# Tracing substitutions in a nanobody against the ATP synthase epsilon chain

The starting design is a 122-residue nanobody, modelled against the ATP synthase epsilon chain from Planctomycetia. Every structure and binding outcome here comes from prediction, and none has been measured.

Target: MSDLRCVVVTPEQTELDVTADSITVPLFDGEMGILKGHSPLVGRLGYGALNVKNASQTDSYFIEGGFVQVSENVVSVLTDKLVPLSDITAQAASDAMQAALAMPMSKPEDTVVRTKAVSRAQAMTRVAG

Starting nanobody: QVQLQESGGGLVQAGGSLRLSCAASGTTSIIDLMGWYRQAPGKEREFVATILVTGYTNYADSVKGRFTISRDNAKNTVYLQMNSLKPEDTAVYYCAVANRKSVLPEGEFDYWGQGTQVTVSS

Predicted structure:
Amino acid sequence: MSDLRCVVVTPEQTELDVTADSITVPLFDGEMGILKGHSPLVGRLGYGALNVKNASQTDSYFIEGGFVQVSENVVSVLTDKLVPLSDITAQAASDAMQAALAMPMSKPEDTVVRTKAVSRAQAMTRVAG
Amino acid sequence: QVQLQESGGGLVQAGGSLRLSCAASGTTSIIDLMGWYRQAPGKEREFVATILVTGYTNYADSVKGRFTISRDNAKNTVYLQMNSLKPEDTAVYYCAVANRKSVLPEGEFDYWGQGTQVTVSS
């Protein structure tokens, strides 16, 4: 049985390719923990923390949507960017919320874009220290 | 917007093979996630296989080793090679696709095909 791997890919490059004891992903409808031997899974990611735990160390990143697959102990994440969680400050979260609330609401499609921006900002608030 | 056209279904004897295809049109973007699901009469739709734009694949345990998913990114087309078919594989097979930039995602997939019937006789 292979070690558990976490592979994160953005349009630009492979951002992460490491082994882990456990991985937590922010599915669009809740958090999910993944251990060695996990059954096949496909999921859509929401906004939140990707946690990659090795021994007593956890490396955490902010995820902004995308997809996850689990197959043969490989957790494959496809997302637009991978940001260390330490970069998500309370000020950054507040700035993101202010920008989201300033977005136009004149068309039906504007409402959807604004709602996603609010959701992102809410997730940033939750993960900021 | 995105339209999915499935093909390749039919009637086959147990032990036989079929190759399903699903072409996506209505977009110029390469699709992030493509997959196959199936639904037998009286049962819920079940996962068969998915493939990311990166090439990483995922299979249900019931089809692992017998089915192979692949994709042609230039054609936005996903394939399912089904070998060693069993009567239990009889179902309507649905193509499904999703992109990261979906405006209003309600689940794992944004668009679904109409389905193609696969019937495996004893």
């Amino acid at each position: 049985m292979s070690d558990l791997r976490c592979v994160v890919v953005t349009p630009e490059q492979t951002e992460l390719d490491v082994t882990a004891d456990s991985i937590t992903v922010p599915l669009f409808d809740g958090e999910m923990g993944i251990l060695k031997g996990h059954s096949p899974l496909v999921g859509r990611l929401g906004y939140g923390a990707l946690n990659v735990k090795n021994a007593s160390q956890t490396d955490s990143y902010f995820i902004e949507g995308g997809f996850v697959q689990v197959s043969e102990n490989v957790v494959s994440v496809l997302t637009d960017k991978l940001v260390p969680l330490s970069d998500i400050t309370a000020q950054a979260a507040s700035d993101a919320m202010q920008a989201a609330l300033a977005m136009p609401m004149s068309k039906p499609e504007d409402t959807v874009v604004r709602t996603k921006a609010v959701s992102r900002a809410q997730a940033m608030t939750r993960v900021a220290g | 917007q995105v339209q999915l056209q499935e093909s390749g279904g039919g009637l086959v004897q147990a032990g036989g093979s079929l190759r399903l295809s699903c072409a996506a049109s209505g977009t110029t973007s390469i699709i992030d996630l493509m997959g196959w699901y199936r639904q037998a009469p009286g049962k819920e739709r079940e996962f068969v296989a998915t493939i990311l734009v990166t090439g990483y694949t995922n299979y249900a345990d019931s089809v692992k080793g017998r089915f192979t998913i692949s994709r042609d990114n230039a054609k936005n087309t996903v394939y399912l090679q089904m070998n060693s078919l069993k009567p239990e594989d009889t179902a309507v097979y649905y193509c499904a696709v999703a992109n990261r930039k979906s405006v209003l995602p309600e689940g794992e997939f944004d668009y679904w095909g109409q389905g193609t019937q696969v019937t495996v006789s004893s």

Numbering runs sequentially along each chain rather than by an antibody scheme. Residues belong to the nanobody unless marked as the target's.

The nanobody lies across the target's strands. Asp32 and Leu33 of CDR1 cover target Phe67, while CDR2 runs past target Gln69 and Leu78. In CDR3, Arg100 forms a salt bridge with target Asp80, and the rest of the loop gathers around target Arg44 and reaches a helix at target Val112 and Lys116. Each mutant is built from and compared with the reference, the best design so far.

## Arg100→Phe

Q: What happens when this CDR3 arginine becomes aromatic?

A: Predicted affinity falls sharply, and the mutant cannot be placed reliably. Arg100 lies along target Gly66, Phe67 and Leu78, hydrogen-bonds to the backbone of target Thr79 and pairs with target Asp80. Phenylalanine can make neither polar interaction, and its rigid ring may fit poorly where a flexible chain lay.

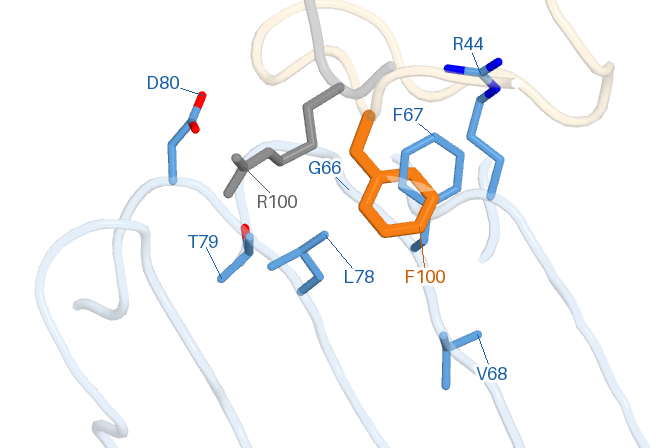
Arg100→Phe overlaid on the reference pose near target Phe67, Leu78 and Asp80, with the old side chain gray, the new one orange and target residues blue. Here and below, any dashes link polar atoms that lie close in one sampled model; the text follows the consensus of the predictions, so the two can differ.

## Asp32→Met and Leu104→Phe

Q: How do larger nonpolar side chains fare in CDR1 and CDR3?

A: Computed binding goes far down, with no dependable pose. In the reference, Asp32 rests against target Phe67 and Leu78, and Leu104 against target Val112. Either replacement could crowd its site, but their effects cannot be separated.

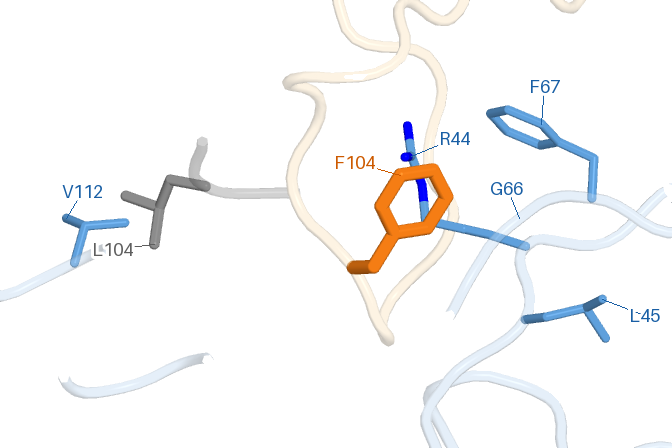
Leu104→Phe overlaid on the reference pose, with target Arg44, Phe67 and Val112.

## Ser102→Gly

Q: What follows from removing this small CDR3 side chain?

A: The mutant comes out far behind in the prediction. The backbone hydrogen bond to target Lys116 survives, and Leu104 gains contact with that lysine. Farther away, Tyr56, Asn58 and Asp61 lose contact with target Val7, Ser71 and Pro40, respectively. Glycine may loosen the loop and alter how the nanobody sits, though the local contacts do not explain the loss.

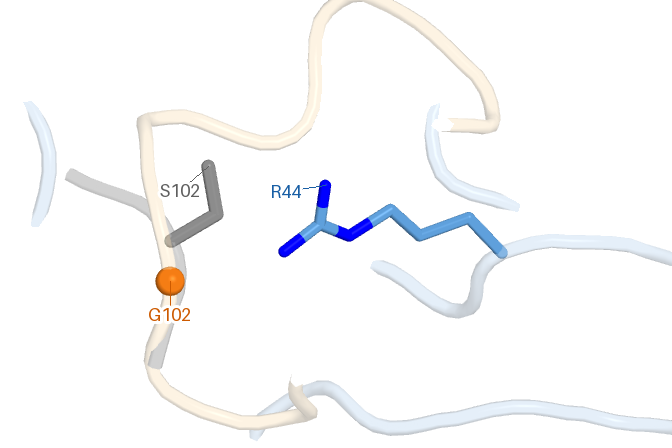
Ser102→Gly beside target Arg44.

## Arg100→Glu

Q: What does reversing the charge at position 100 do?

A: Predicted affinity falls steeply, and no trustworthy pose emerges. Glutamate puts a negative charge where arginine paired with target Asp80, so repulsion is a likely cause.

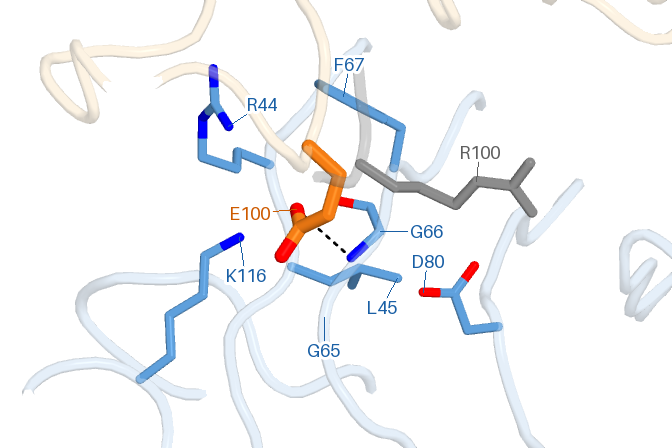
Arg100→Glu with target Arg44, Phe67 and Asp80.

## Tyr59→His

Q: How does a smaller, more polar ring do at this CDR2 position?

A: Computed binding goes up, and His59 enters the reference. Tyrosine and histidine both only graze target Pro40, so the contacts offer no explanation for the gain.

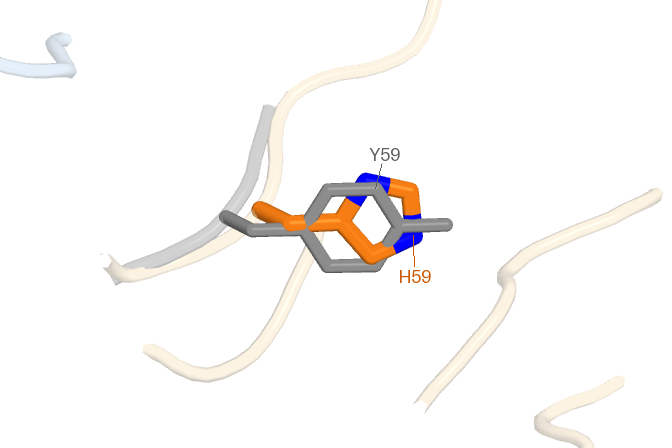
Tyr59→His, with no target residue close enough to be drawn.

## Ile30→Pro and Tyr56→Ser

Q: What comes of a proline in CDR1 together with a serine in CDR2?

A: This mutant comes out ahead in the prediction, and both substitutions carry forward. Tyr56 lay against target Val7 and Ser76. Serine gives up that packing, keeps the backbone hydrogen bond to target Gln69, and adds hydrogen bonds to target Gln69 and Ser76. A small hydroxyl seems well suited to these polar neighbours. Neither residue at position 30 makes lasting contact, but proline could stiffen CDR1, so the credit belongs to the pair.

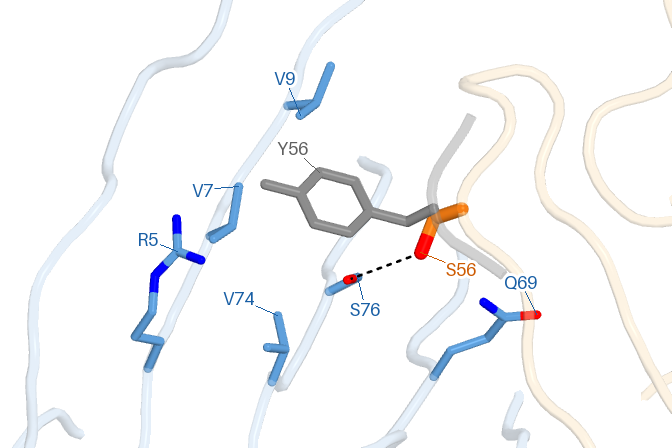
Tyr56→Ser among target Val7, Gln69 and Ser76.

## Ser56→Gly and Phe109→Asp

Q: What if position 56 loses its side chain and a CDR3 ring becomes an acid?

A: Predicted affinity falls a long way. Gly56 retains only the backbone bond to target Gln69, and Asp109 lacks even the faint contact Phe109 had with target Arg44. The pose shifts: Leu33 and Thr50 leave target Val42, and Thr54 takes over from Thr50 in bonding to target Gln69. The missing hydroxyl could be responsible, as could the loss of a ring that may support CDR3.

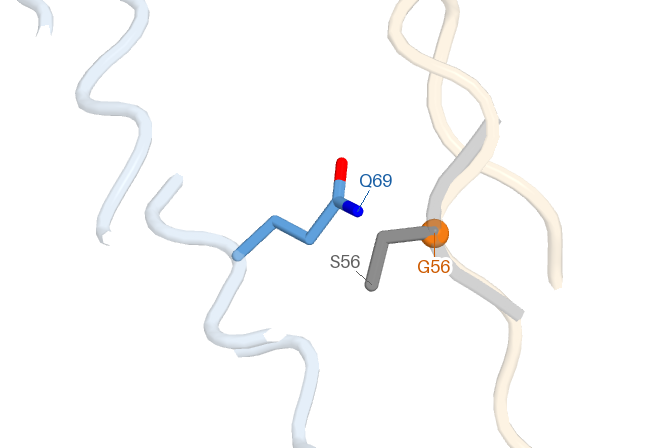
Ser56→Gly near target Gln69, with the reference nanobody overlaid on the mutant's pose.

## Asp32→Leu

Q: How does the design respond to leucine alone at position 32?

A: Computed binding goes down heavily, and the pose becomes uncertain. Asp32 touches target Phe67 and Leu78, which might seem to invite a hydrophobic residue. This single substitution suggests that aspartate's compact shape or polarity matters more, perhaps by holding the nanobody's loops in position.

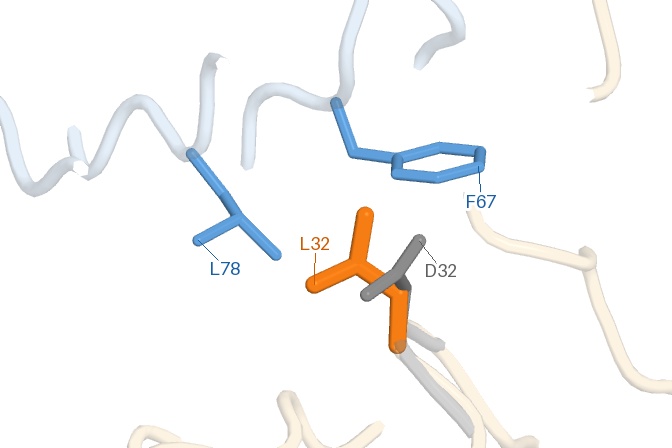
Asp32→Leu overlaid on the reference pose beside target Phe67 and Leu78.

## Val103→Ser and Asp110→Trp

Q: What is the effect of these two substitutions in CDR3?

A: The prediction puts the mutant far behind. Position 103 stays marginal to the target helix, but Trp110 trades a salt bridge with target Arg44 for a glancing contact with target Val42. Gly107 also loses its backbone bond to that arginine, and Arg100 its salt bridge with target Asp80. Despite a few new contacts, losing these polar anchors probably hurts, although neither substitution is tested alone.

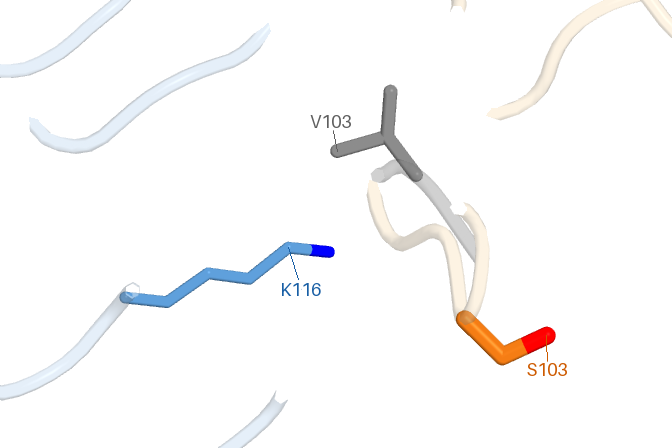
Val103→Ser near target Lys116, with the reference nanobody overlaid on the mutant's pose.

## Thr54→Tyr and Arg100→Met

Q: How does a ring in CDR2 combine with methionine in CDR3?

A: Predicted affinity rises, and the reference takes both substitutions. Tyr54 keeps threonine's contact with target Val9 and extends to target Leu78, which Leu52 now touches too. Met100 gives up arginine's salt bridge and hydrogen bond, yet lies along target Gly66, Phe67, Leu78, Thr79 and Asp80.

A positive charge is therefore dispensable here, at least alongside Tyr54. Methionine may preserve a long, flexible shape that phenylalanine lacks, without glutamate's negative charge. How the gain divides between the two substitutions is unknown.

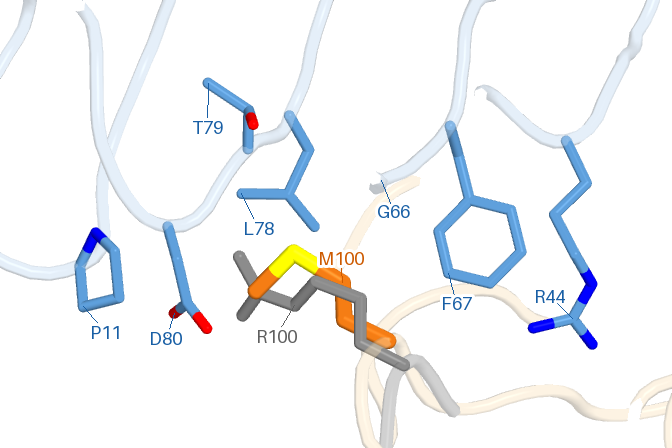
Arg100→Met along target Gly66, Phe67, Leu78, Thr79 and Asp80.

## Leu52→Phe and Leu104→Pro

Q: What happens when a leucine is replaced in each of CDR2 and CDR3?

A: Computed binding stays about level, so the reference is unchanged. Phe52 keeps leucine's contacts with target Gln69, Ser76 and Leu78 and adds target Phe67 and Val68. Pro104 still meets target Val112, but Ser102 loses its backbone bond to target Lys116. A gain and a loss may cancel, or both substitutions may be neutral.

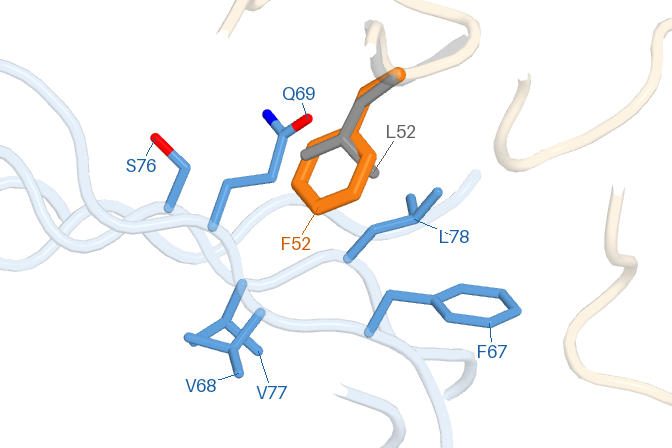
Leu52→Phe with target Phe67, Val68, Gln69, Ser76 and Leu78.

## Leu52→Ile and Glu106→Asp

Q: How do two conservative substitutions in CDR2 and CDR3 fare?

A: The mutant comes out behind in the prediction and is set aside. Ile52, branching nearer the backbone, no longer reaches target Ser76. Asp106 sits more firmly against target Phe28 than glutamate did and gains a salt bridge with target Lys116. However, CDR3 contacts rearrange, with Pro105 leaving target Arg44 and Glu108 leaving target Gly43. The new salt bridge apparently fails to make up for these losses.

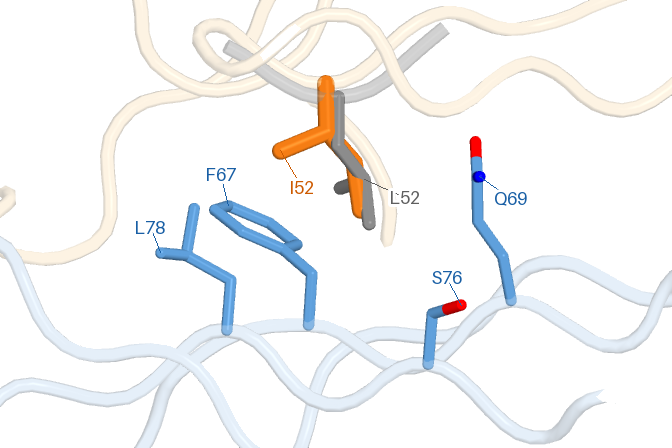
Leu52→Ile beside target Gln69, Ser76 and Leu78.

## Thr50→Val and Tyr54→Arg

Q: What if CDR2 loses a hydroxyl at one position and gains a charge at another?

A: Predicted affinity falls drastically, leaving no credible pose. Thr50 touches target Val42 and hydrogen-bonds to target Gln69, a bond that valine's side chain cannot make. Arg54 brings a charge to where tyrosine covered the nonpolar target Val9 and Leu78. Either could account for the result.

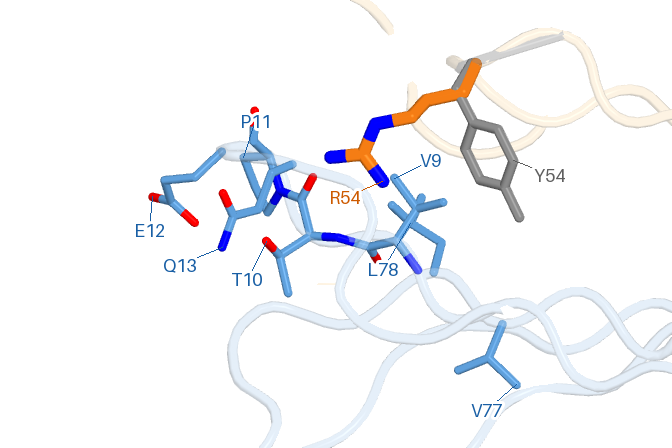
Tyr54→Arg overlaid on the reference pose near target Val9, Pro11 and Leu78.

## Ile51→Val and Leu52→Val

Q: What does shortening two neighbouring CDR2 side chains do?

A: Computed binding goes down sharply. Position 51 loses its backbone hydrogen bond to target Gln69, Val52 falls short of target Ser76, and Asp32 loses contact with target Leu78. Both mutants with a beta-branched residue at 52 miss that serine and trail, which hints that reach matters, though each carries another substitution.

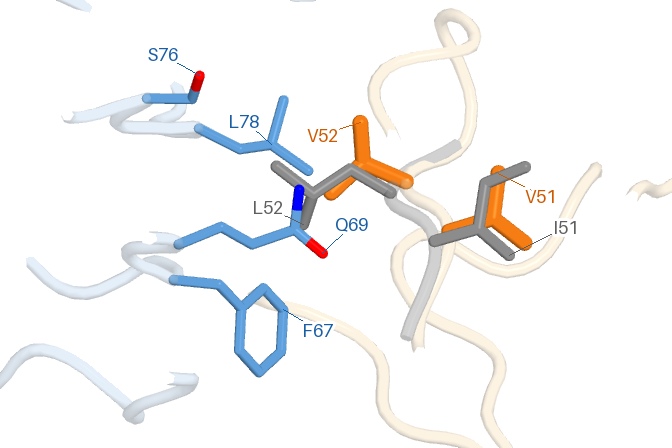
Ile51→Val and Leu52→Val with target Gln69, Ser76 and Leu78.

## Ser56→Tyr and Met100→Leu

Q: How does restoring tyrosine at 56 work with leucine at 100?

A: This pair comes out well behind in the prediction, by a large margin. Tyr56 lies against target Val7, Val9 and Ser76 but forfeits serine's side-chain hydrogen bonds. The shorter Leu100 loses target Asp80, and Asn99 loses its backbone bond to target Arg44. The result fits a preference for a small hydroxyl at 56 and a long chain at 100, without isolating either.

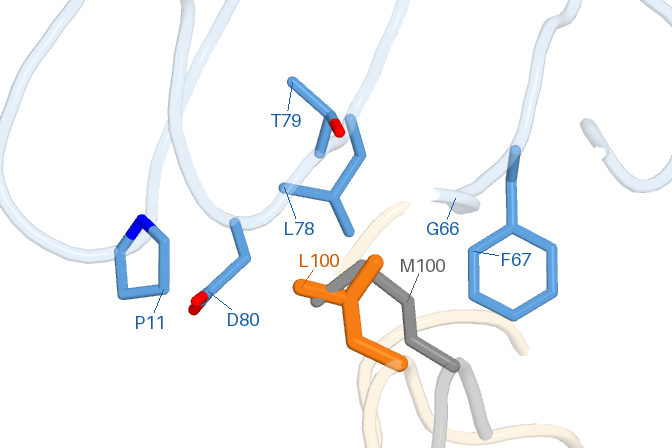
Met100→Leu with target Phe67, Leu78, Thr79 and Asp80.

## Asp32→Glu and Ser56→Thr

Q: What happens when an acid and a hydroxyl residue each gain a carbon?

A: Predicted affinity falls, and the reference stands. Glu32 still touches target Phe67 and Leu78. Thr56 keeps only the backbone bond to target Gln69, perhaps because its methyl group turns the hydroxyl away, and Leu104 loses target Val112. The missing hydrogen bonds are a plausible cause, but the longer acid may contribute.

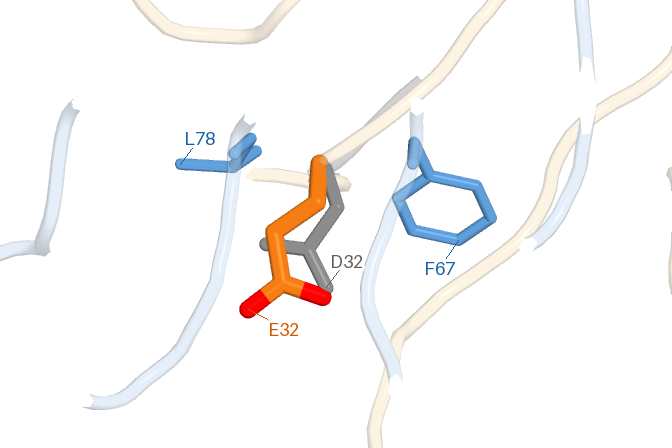
Asp32→Glu against target Phe67 and Leu78.

## Asp32→Tyr and Pro105→Leu

Q: What comes of a ring in CDR1 and a leucine replacing the CDR3 proline?

A: Computed binding goes far down, and the mutant has no reliable placement. Tyrosine may be too bulky for aspartate's spot beside target Phe67 and Leu78. Leu105 removes a proline that rests on target Arg44 and probably shapes the loop, so the cause remains ambiguous.

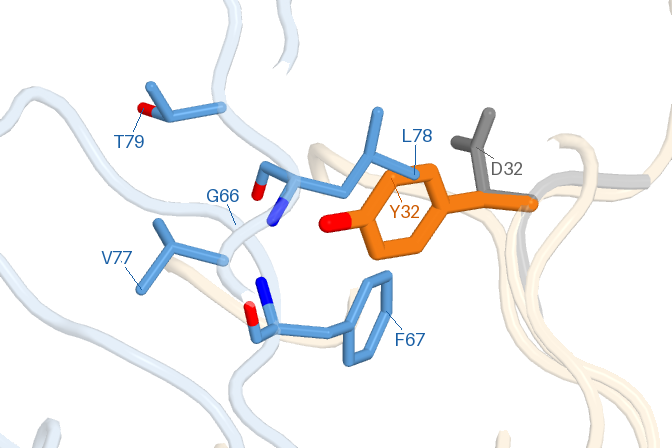
Asp32→Tyr overlaid on the reference pose near target Phe67 and Leu78.

## The final design and what the target favors

The best design carries Ile30→Pro, Thr54→Tyr, Tyr56→Ser, Tyr59→His and Arg100→Met. It comes out far ahead of the start in the prediction, with a confidently modelled interface.

Final nanobody: QVQLQESGGGLVQAGGSLRLSCAASGTTSPIDLMGWYRQAPGKEREFVATILVYGSTNHADSVKGRFTISRDNAKNTVYLQMNSLKPEDTAVYYCAVANMKSVLPEGEFDYWGQGTQVTVSS

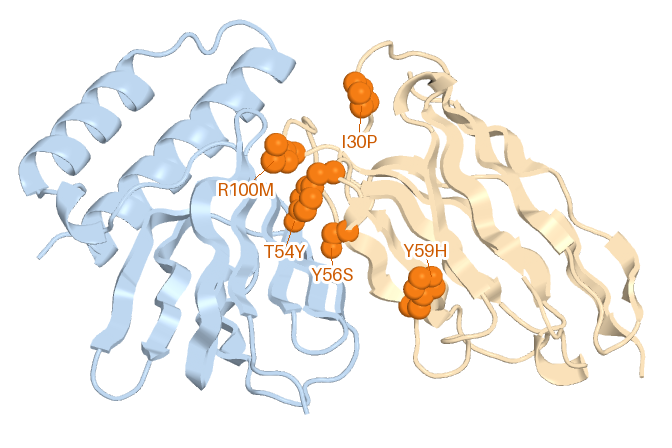
The final complex, with the target pale blue, the nanobody pale orange and side chains that differ from the start shown as orange spheres.

The predictions favor covering the target's nonpolar patch at Val9, Val42, Phe67 and Leu78 with closely matched shapes. That means Leu33, leucine or possibly phenylalanine at 52, tyrosine at 54, and a long, flexible, non-acidic residue such as methionine at 100. Position 32 does best as aspartate despite its nonpolar neighbours.

They also favor hydrogen bonds to target Gln69 from Thr50, the Ile51 backbone and Ser56, which bonds to target Ser76 as well. Target Arg44 is best held by CDR3 backbone bonds, Pro105 and the Asp110 salt bridge. His59 is preferred for reasons the contacts leave open.

The clearest things to avoid are phenylalanine or glutamate at 100, leucine at 32 and glycine at 102. Paired substitutions also caution against beta-branching at 52, replacing Ser56, and giving up the polar side chains at 50 and 110.